# Designing a minibinder for a bacterial cupin protein

The target is a bacterial cupin domain-containing protein.

Target sequence: MQYLNQAKSMIRKRPVPGLEGTMIHGESMTVASWTFVAGTALPEHSHPHEQIALVVEGELELTIGGDLHVLRSGDAAVIPGGTPHSARAVTICRVMDTFHPVREDFR

Starting binder sequence: SAENERLLFANDTPPEERRAVVRRLGPREARRALRIARDMVRNFEGMGDKLPPVWHELRRDLAARVEELPAAS

Co-folded model of the target and the binder:
């Protein structure tokens, strides 16, 4: 059994200015905890991993396969593997992404 | 300007408009935009994510623009 906390042992990523995240890896899943500065845009990208994006706080525009969705606190979206997606933070946002299988490249 | 930077990196900026923005960048703007584009491509590649060709093209176009301009203060 492993316990992790944000402060010490988690891997950090900053894909674009205004977006920072910490990564937690299990054997079959990766969780990313993201913070978006308001106005931050995440370019369209894809990966083979299935992703669930859960907005913890704020308002996030999430485009999945060309379809725009506006997500607020408590809203979630499933992004099938290989599906292009992009995002824009309308406000400061906290977003939790869950991936399966584990994202080895995040290590 | 902030508007130029927004247009360069917005997912839905038409290609012709994005190219026009690149052509009008001054030295400081072009170098900043190039740094952002390079970091973005490097970070996404390091994460194993696939970026559409437009972002690689933008990086190349910004590099070319910087080469055309005098050194910024």
């Amino acid at each position: 059994m492993q316990y992790l906390n944000q402060a010490k042992s988690m891997i950090r990523k900053r894909p674009v200015p205004g977006l920072e995240g910490t990564m937690i890896h299990g054997e079959s899943m990766t969780v990313a905890s993201w913070t978006f500065v308001a106005g931050t845009a995440l370019p369209e990208h894809s990966h083979p991993h299935e992703q669930i994006a859960l907005v913890v706080e704020g308002e996030l525009e999430l485009t999945i396969g060309g379809d725009l969705h506006v997500l607020r606190s408590g809203d979630a979206a499933v992004i099938p593997g290989g599906t292009p997606h992009s995002a824009r933070a309308v406000t400061i946002c906290r977003v939790m992404d869950t991936f399966h299988p584990v994202r080895e490249d995040f290590r | 300007s902030a508007e130029n930077e927004r247009l360069l990196f917005a997912n839905d900026t038409p290609p012709e408009e994005r190219r026009a923005v690149v052509r009008r960048l001054g030295p400081r703007e072009a170098r900043r935009a190039l740094r952002i584009a390079r970091d973005m491509v490097r970070n996404f590649e390091g994460m194993g994510d696939k970026l559409p060709p437009v972002w690689h093209e933008l990086r190349r176009d910004l590099a070319a623009r910087v080469e055309e301009l005098p050194a910024a203060s």

All structures and outcomes here are predicted by computation, and none has been checked by experiment.

## Step 1: Binder positions 11 and 40

The starting binder, which serves as the current lead, receives two changes: N to D at position 11, in a loop, and M to Q at position 40, in helix 3. It has no reliable placement on the target, so neither original residue has known partners.

Predicted binding is weaker, and the changes are dropped. The variant also fails to settle on the target. Adding a negative charge or making a hydrophobic side chain polar could each be costly, but there are no contacts to decide between them.

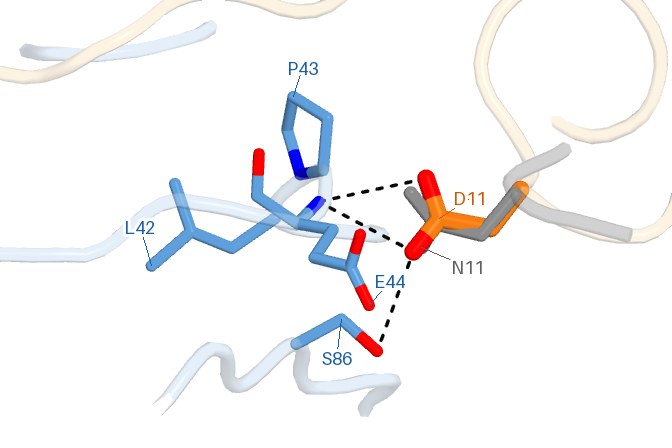
N to D at binder position 11, with the old side chain in gray, the new one in orange, and target L42, P43, E44 and S86 in blue. The close-ups each come from a single predicted structure, whose polar contacts are dashed; the description keeps to bonds found in a majority of the models.

## Step 2: Binder positions 40 and 43

Both changes fall in helix 3: M to F at position 40 and N to L at position 43. The old residues have no established contacts.

The result is weaker predicted binding. A rigid ring replaces a flexible chain and a hydrogen-bonding amide disappears, yet the added hydrophobic surface yields no dependable binding mode. The cause remains open.

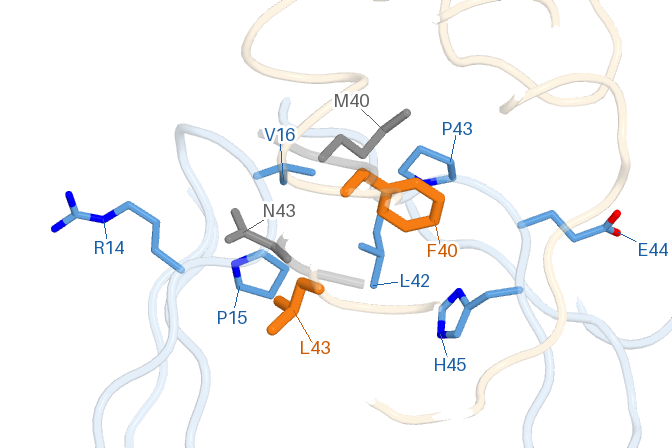
M to F at binder position 40 and N to L at 43, shown with target R14 to V16 and L42 to H45.

## Step 3: Binder positions 39 and 50

This step changes D to N at position 39, in helix 3, and K to E at position 50, in the following loop. Neither has a known partner.

Again, predicted binding weakens. One change removes a negative charge and the other reverses a positive one, but with the variant's placement uncertain, neither can be blamed.

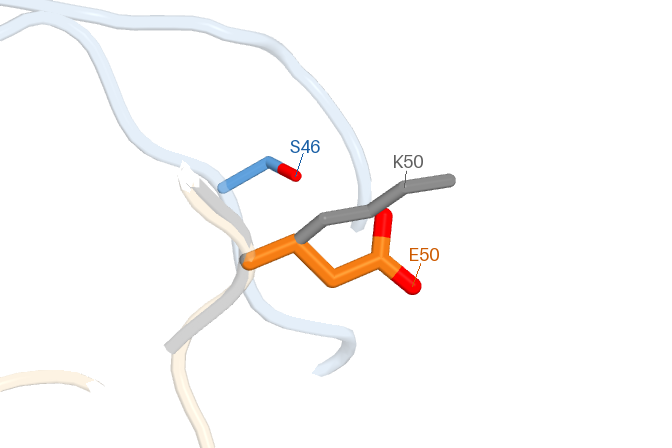
K to E at binder position 50, shown with target S46.

## Step 4: Binder positions 44, 49 and 51

Helix 3 takes F to L at position 44, while the loop takes D to E at position 49 and L to M at position 51. Their contacts in the current lead are undefined.

Predicted binding is about the same, so the starting design stays. The variant does, however, adopt a recognizable position. Binder L44 rests against target P15 and P43, and binder M51 also meets P43. Binder E49 lies against target H45 and forms a salt bridge with R103. Proline rings are natural partners for hydrophobic side chains, although these contacts bring no clear gain.

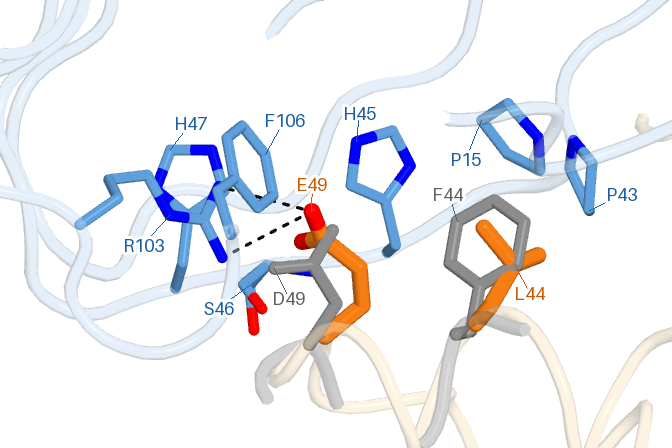
F to L at binder position 44 and D to E at 49, with target residues including P15, P43, H45 and R103.

## Step 5: Binder positions 43 and 47

N to L at position 43 is now paired with M to D at position 47. Both sit in helix 3, without assigned contacts.

This pair gives weaker predicted binding and no trustworthy complex. Leucine at 43 has appeared in both this step and step 2, which casts suspicion on it, but the new charge at 47 could also be responsible.

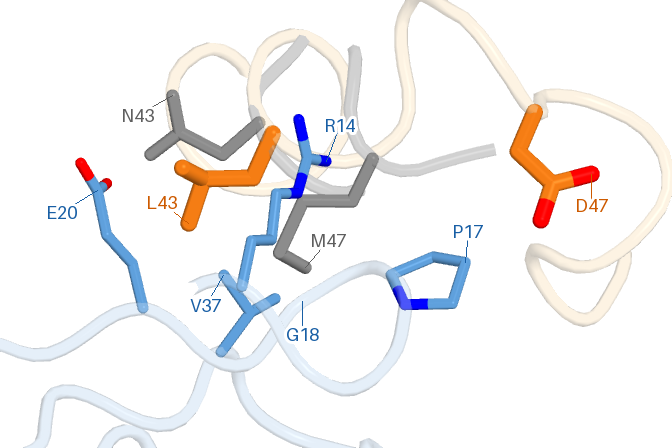
M to D at binder position 47 and N to L at 43, with the old binder overlaid on the new pose near target R14, P17, G18, E20 and V37.

## Step 6: Binder positions 49 and 51

The loop receives D to E at position 49 and L to A at position 51, where the original residues still have no defined partners.

Predicted binding falls, and the variant has no settled position. Since step 4 also carried E49, that change alone does not secure the salt bridge. Alanine may be too short to pack as M51 did, though the two variants also differ at 44.

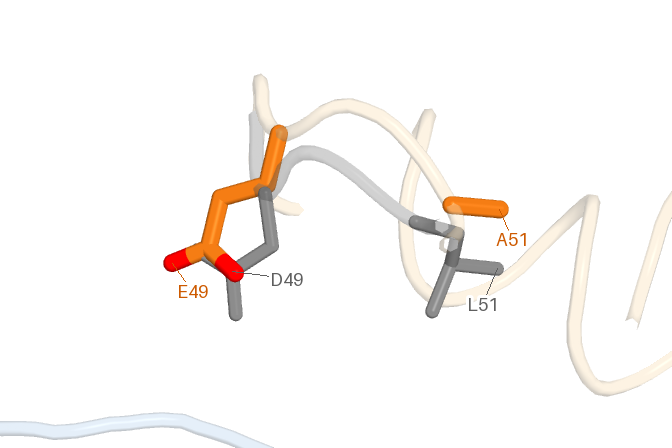
D to E at binder position 49 and L to A at 51, with the old binder overlaid on the new pose and no target residue close enough to draw.

## Step 7: Binder positions 11 and 46

The changes are N to F at loop position 11 and G to S at position 46 in helix 3. What the old residues touch is unknown.

The variant is predicted to bind more weakly, and its placement is unresolved. As in step 1, the asparagine's amide is lost, a possible common cause that the accompanying changes leave unproven.

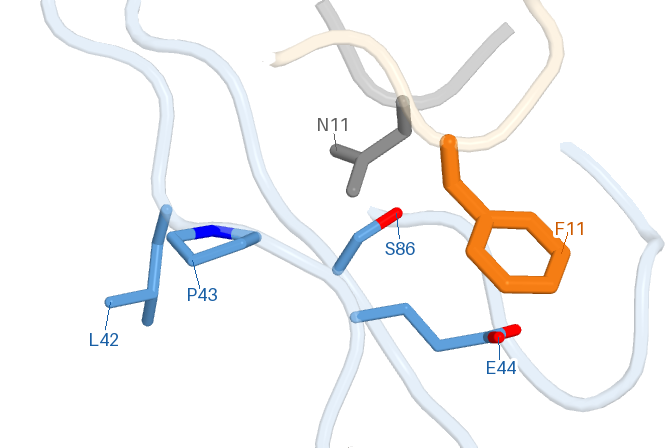
N to F at binder position 11, shown with target L42, P43, E44 and S86.

## Step 8: Binder positions 47 and 49

Next come M to H at position 47, in helix 3, and D to I at loop position 49. Neither old residue has reliable contacts.

Weaker predicted binding follows, with no clear binding mode to explain it. Position 47 becomes more polar, and position 49 gives up the kind of acidic group that reached target R103 in step 4. Either might matter.

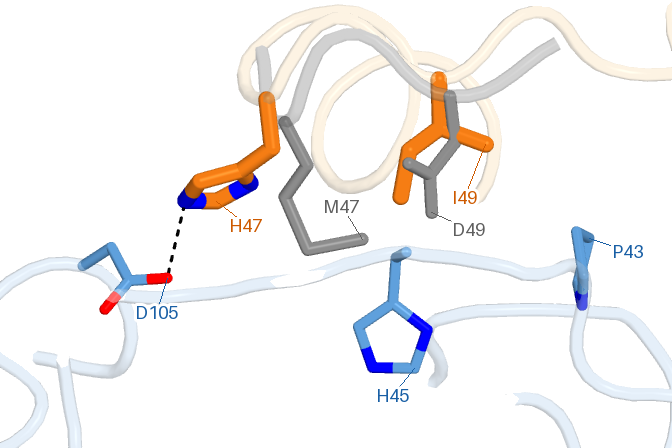
M to H at binder position 47 and D to I at 49, with the old binder overlaid on the new pose near target P43, H45 and D105.

## Step 9: Binder positions 44 and 52

This step combines F to I at position 44, in helix 3, with P to A at loop position 52. Both start without known partners.

Predicted binding is far stronger, and the variant becomes the current lead. Binder I44 packs against target P15 and P43. Binder A52 lies against target E44, and their backbones form a hydrogen bond.

Proline has no backbone NH to donate and restricts the shape of a loop. Alanine supplies that NH and more freedom, plausibly letting the loop pair with the target. The simultaneous change at 44 may also contribute.

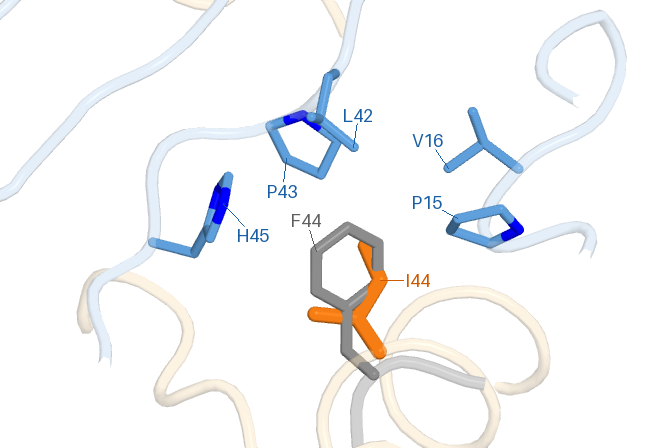
F to I at binder position 44, shown with target P15, V16, L42, P43 and H45.

## Step 10: Binder positions 44 and 55

The changes are I to F at position 44 and W to V at position 55, in helix 4. Binder I44 touches target P15 and P43, and binder W55 also touches P43.

Predicted binding strengthens, and both changes enter the current lead. Binder F44 keeps the proline contacts and reaches target V16, L42 and H45 as well, while V55 still meets P43. The broad ring probably fills this site better than isoleucine, though its effect is not isolated.

Elsewhere, binder I36 meets target P17, and binder N43 hydrogen-bonds to the backbone of target P15. Binder N11 leaves target P43, E44 and S86 for a hydrogen bond to the A87 backbone. With F44 restored, isoleucine is evidently dispensable, which points toward A52 as the useful part of step 9.

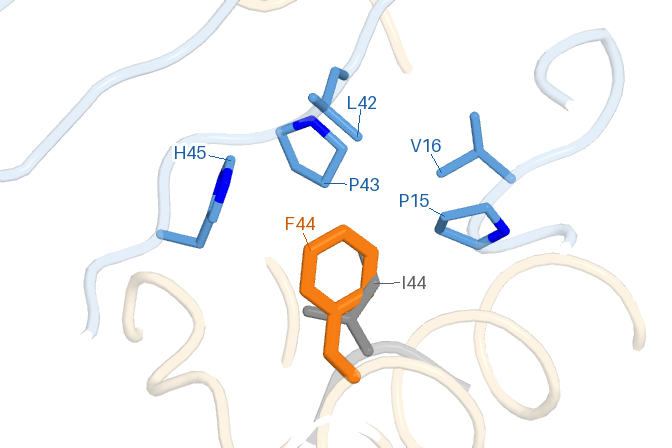
I to F at binder position 44, shown with target P15, V16, L42, P43 and H45.

## Step 11: Binder positions 51 and 55

L to G at loop position 51 accompanies V to T at position 55 in helix 4. Both old side chains rest on target P43.

Predicted binding is much weaker, and the binder loses its defined placement. Glycine removes a side chain and loosens the loop, while threonine puts a hydroxyl where valine has a methyl. Together they probably strip hydrophobic cover from the target proline.

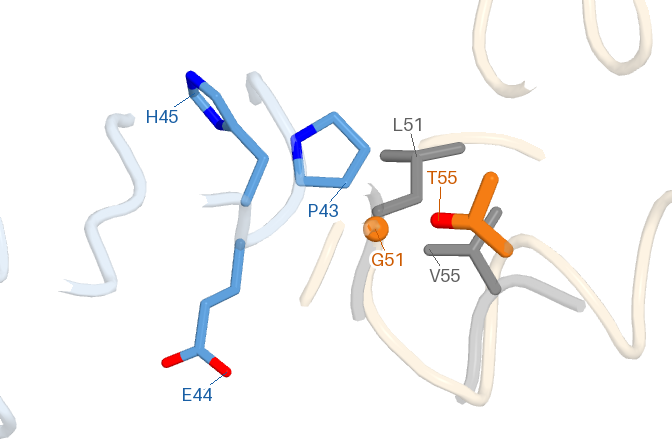
L to G at binder position 51 and V to T at 55, shown with target P43, E44 and H45.

## Step 12: Binder positions 16 and 68

This step changes E to R at position 16, in helix 2, and E to A at position 68, in helix 4. Neither glutamate makes lasting contact with the target.

Predicted binding is essentially unchanged, and the current lead is kept. The new residues make no persistent contact either, which probably explains why the shift in charge matters so little.

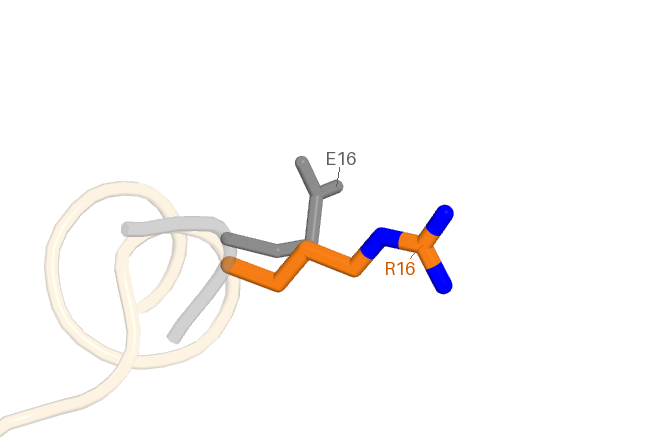
E to R at binder position 16, with no target residue close enough to draw.

## Step 13: Binder positions 10, 40 and 50

The changes are A to I at position 10, M to V at position 40 and K to Y at position 50. Binder A10, in a loop, has no regular target partner. Binder M40 packs against target V16 and P43, and the backbone of binder K50 hydrogen-bonds to that of target S46.

A large drop in predicted binding results, leaving no reliable complex. Valine is shorter than methionine and less suited to a helix, so it may fail to span the same surface. The bulkier residues at 10 and 50 could also disturb their loops.

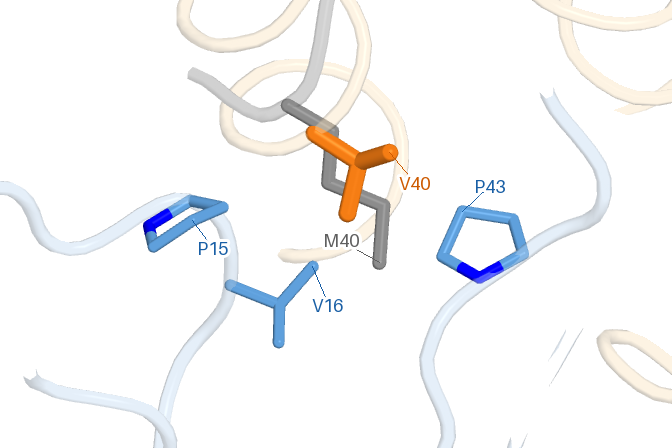
M to V at binder position 40, shown with target P15, V16 and P43.

## Step 14: Binder positions 9 and 44

F to L at position 9, in helix 1, is paired with F to Y at position 44. Binder F9 only grazes target A41, whereas binder F44 sits among target P15, V16, L42, P43 and H45.

Predicted binding is far weaker. Binder L9 makes no lasting contact, and Y44 retains target P15, P43 and H45 but loses V16 and L42. Binder N11 moves its hydrogen bond from the backbone of target A87 to that of E44.

Tyrosine's hydroxyl may be hard to accommodate in this largely nonpolar site, displacing the ring. An effect of L9 on the binder's own fold cannot be excluded.

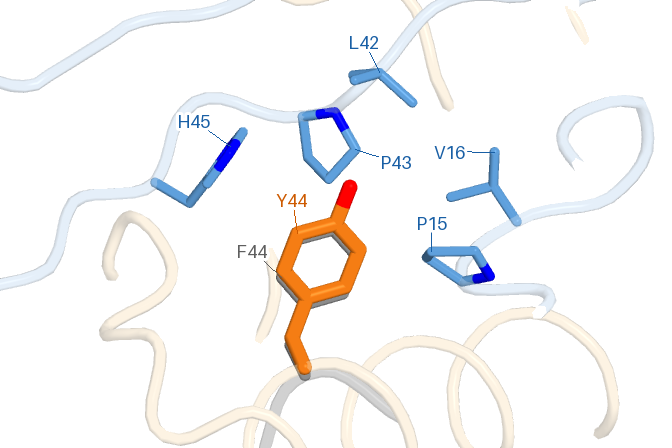
F to Y at binder position 44, shown with target P15, V16, L42, P43 and H45.

## Step 15: Binder positions 16, 36 and 55

This step brings E to R at position 16, I to R at position 36 in helix 3, and V to W at position 55. Binder E16 has no stable target contact, I36 touches target P17, and V55 touches target P43.

Stronger predicted binding makes this variant the current lead, with all three changes retained. Neither arginine engages the target consistently, so the P17 contact is lost. Binder W55 packs on target P43. Binder N11 releases target A87, regaining its packing with P43 and S86 and its hydrogen bond to the E44 backbone.

The N11 shift reverses that of step 10, when tryptophan was removed, suggesting that W55 helps position this loop. R16 showed no benefit in step 12, but the gain cannot be divided among the changes.

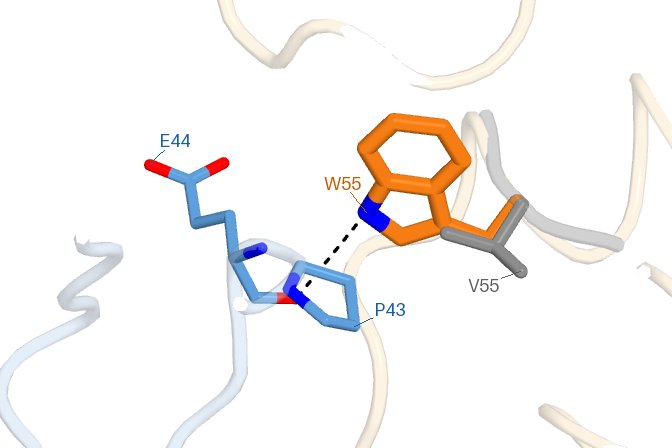
V to W at binder position 55, shown with target P43 and E44.

## Step 16: Binder positions 47 and 51

The changes are M to L at position 47 and L to Y at position 51. Binder M47 packs against target P15 and F106 and makes a hydrogen bond involving the backbone with target R103. Binder L51 rests on target P43.

Predicted binding weakens sharply, and no dependable placement survives. Branched leucine may lack methionine's reach and flexibility, while tyrosine may crowd the space beside the proline. Hydrophobic character alone seems insufficient when the shapes differ.

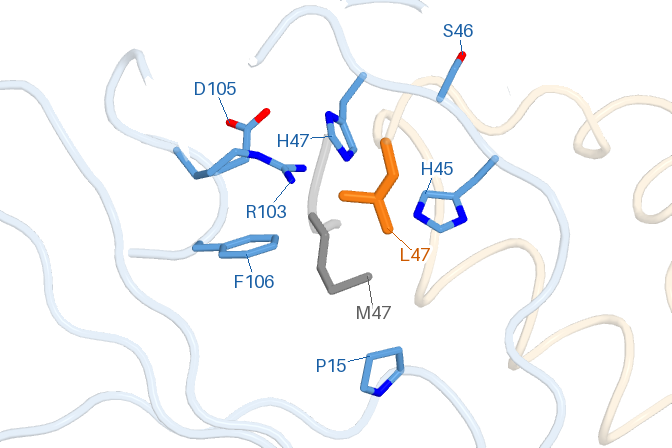
M to L at binder position 47, with the variant overlaid on the earlier pose near target residues including P15, H45, R103 and F106.

## Step 17: Binder positions 51 and 52

The loop takes L to D at position 51 and A to P at position 52. Binder L51 covers target P43, while binder A52 packs against target E44 and pairs with its backbone.

The variant has far weaker predicted binding and no settled position. Aspartate puts a charge against a nonpolar ring, and proline removes the backbone NH at 52. This agrees with the interpretation of step 9, although either change could account for the loss.

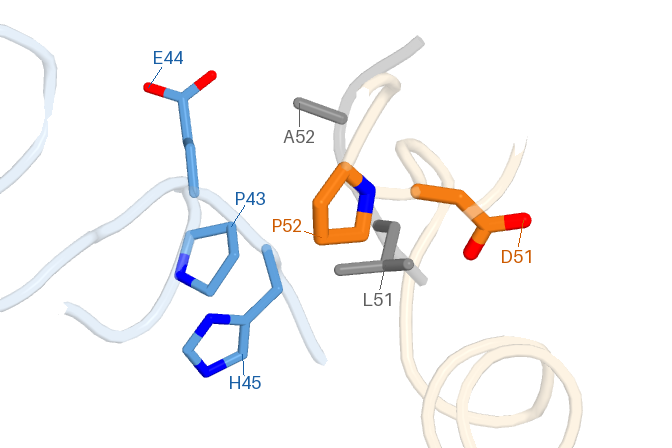
A to P at binder position 52 and L to D at 51, shown with target P43, E44 and H45.

## Step 18: Binder positions 44, 48 and 55

This step changes F to L at position 44, G to I at loop position 48 and W to L at position 55. Binder F44 fills the site around target P15, V16, L42, P43 and H45. Binder G48 brushes target R103 and D105, and binder W55 meets target P43.

Predicted binding is much weaker, and the complex becomes uncertain. Losing both aromatic rings probably reduces packing, but earlier variants found a position with smaller residues at either site. Isoleucine at 48 is another suspect, since it may clash or prevent a turn that glycine allows.

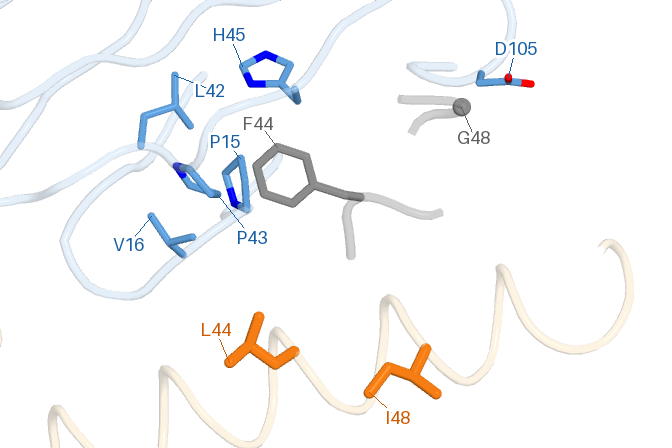
F to L at binder position 44 and G to I at 48, with the variant overlaid on the earlier pose near target P15, V16, L42, P43, H45 and D105.

## Step 19: Binder positions 9 and 50

F to I at position 9 is combined with K to T at position 50. Binder F9 makes only a glancing contact with target A41, and binder K50 pairs its backbone with that of target S46.

Predicted binding drops steeply, and the binder's placement is lost. The contacts do not readily explain this, since threonine can make the same backbone bond. Its branching may alter the loop, or F9 may support the binder's fold.

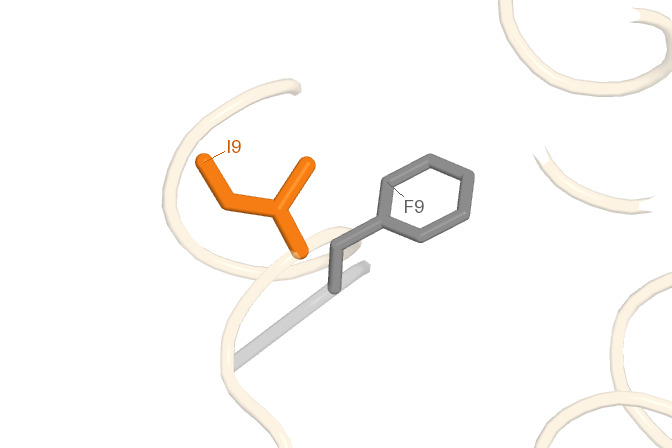
F to I at binder position 9, with the variant overlaid on the earlier pose and no target residue close enough to draw.

## The final design

The best design is the one from step 15: SAENERLLFANDTPPRERRAVVRRLGPREARRALRRARDMVRNFEGMGDKLAPVWHELRRDLAARVEELPAAS

Its predicted binding is far stronger than that of the start, and its interface is modelled with confidence. The net changes are E to R at position 16, I to R at position 36 and P to A at position 52. Of these, only A52 contacts the target consistently.

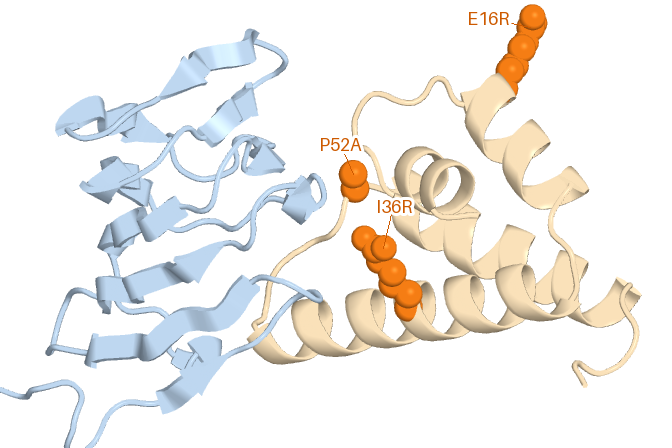
The final complex, with the target in pale blue, the binder in pale orange and the side chains that differ from the start as orange spheres.

## What this target wants from a binder

The predictions favor well-fitted hydrophobic side chains around target P15, V16 and P43. Binder F44 is central, joined by flexible methionines at 40 and 47, the latter reaching target F106. Binder L51 and W55 complete the cover over target P43, with valine also workable at 55.

They also favor hydrogen bonds to the target's exposed backbone. Binder A52 and K50 use their own backbones to pair with target E44 and S46. The asparagine at binder position 11 bonds to target L42 and E44, and the one at 43 to target R14 and P15. An acidic residue at binder position 49 lies against target H45 and forms a salt bridge with R103.

The models argue against proline at binder position 52, tyrosine at 44, a bulky residue at 48, and a tiny, charged or aromatic residue at 51. Variants replacing either methionine, either interface asparagine, F9 or K50 also have weaker predicted binding. Because every step combines changes, these preferences are inferences from the overall pattern.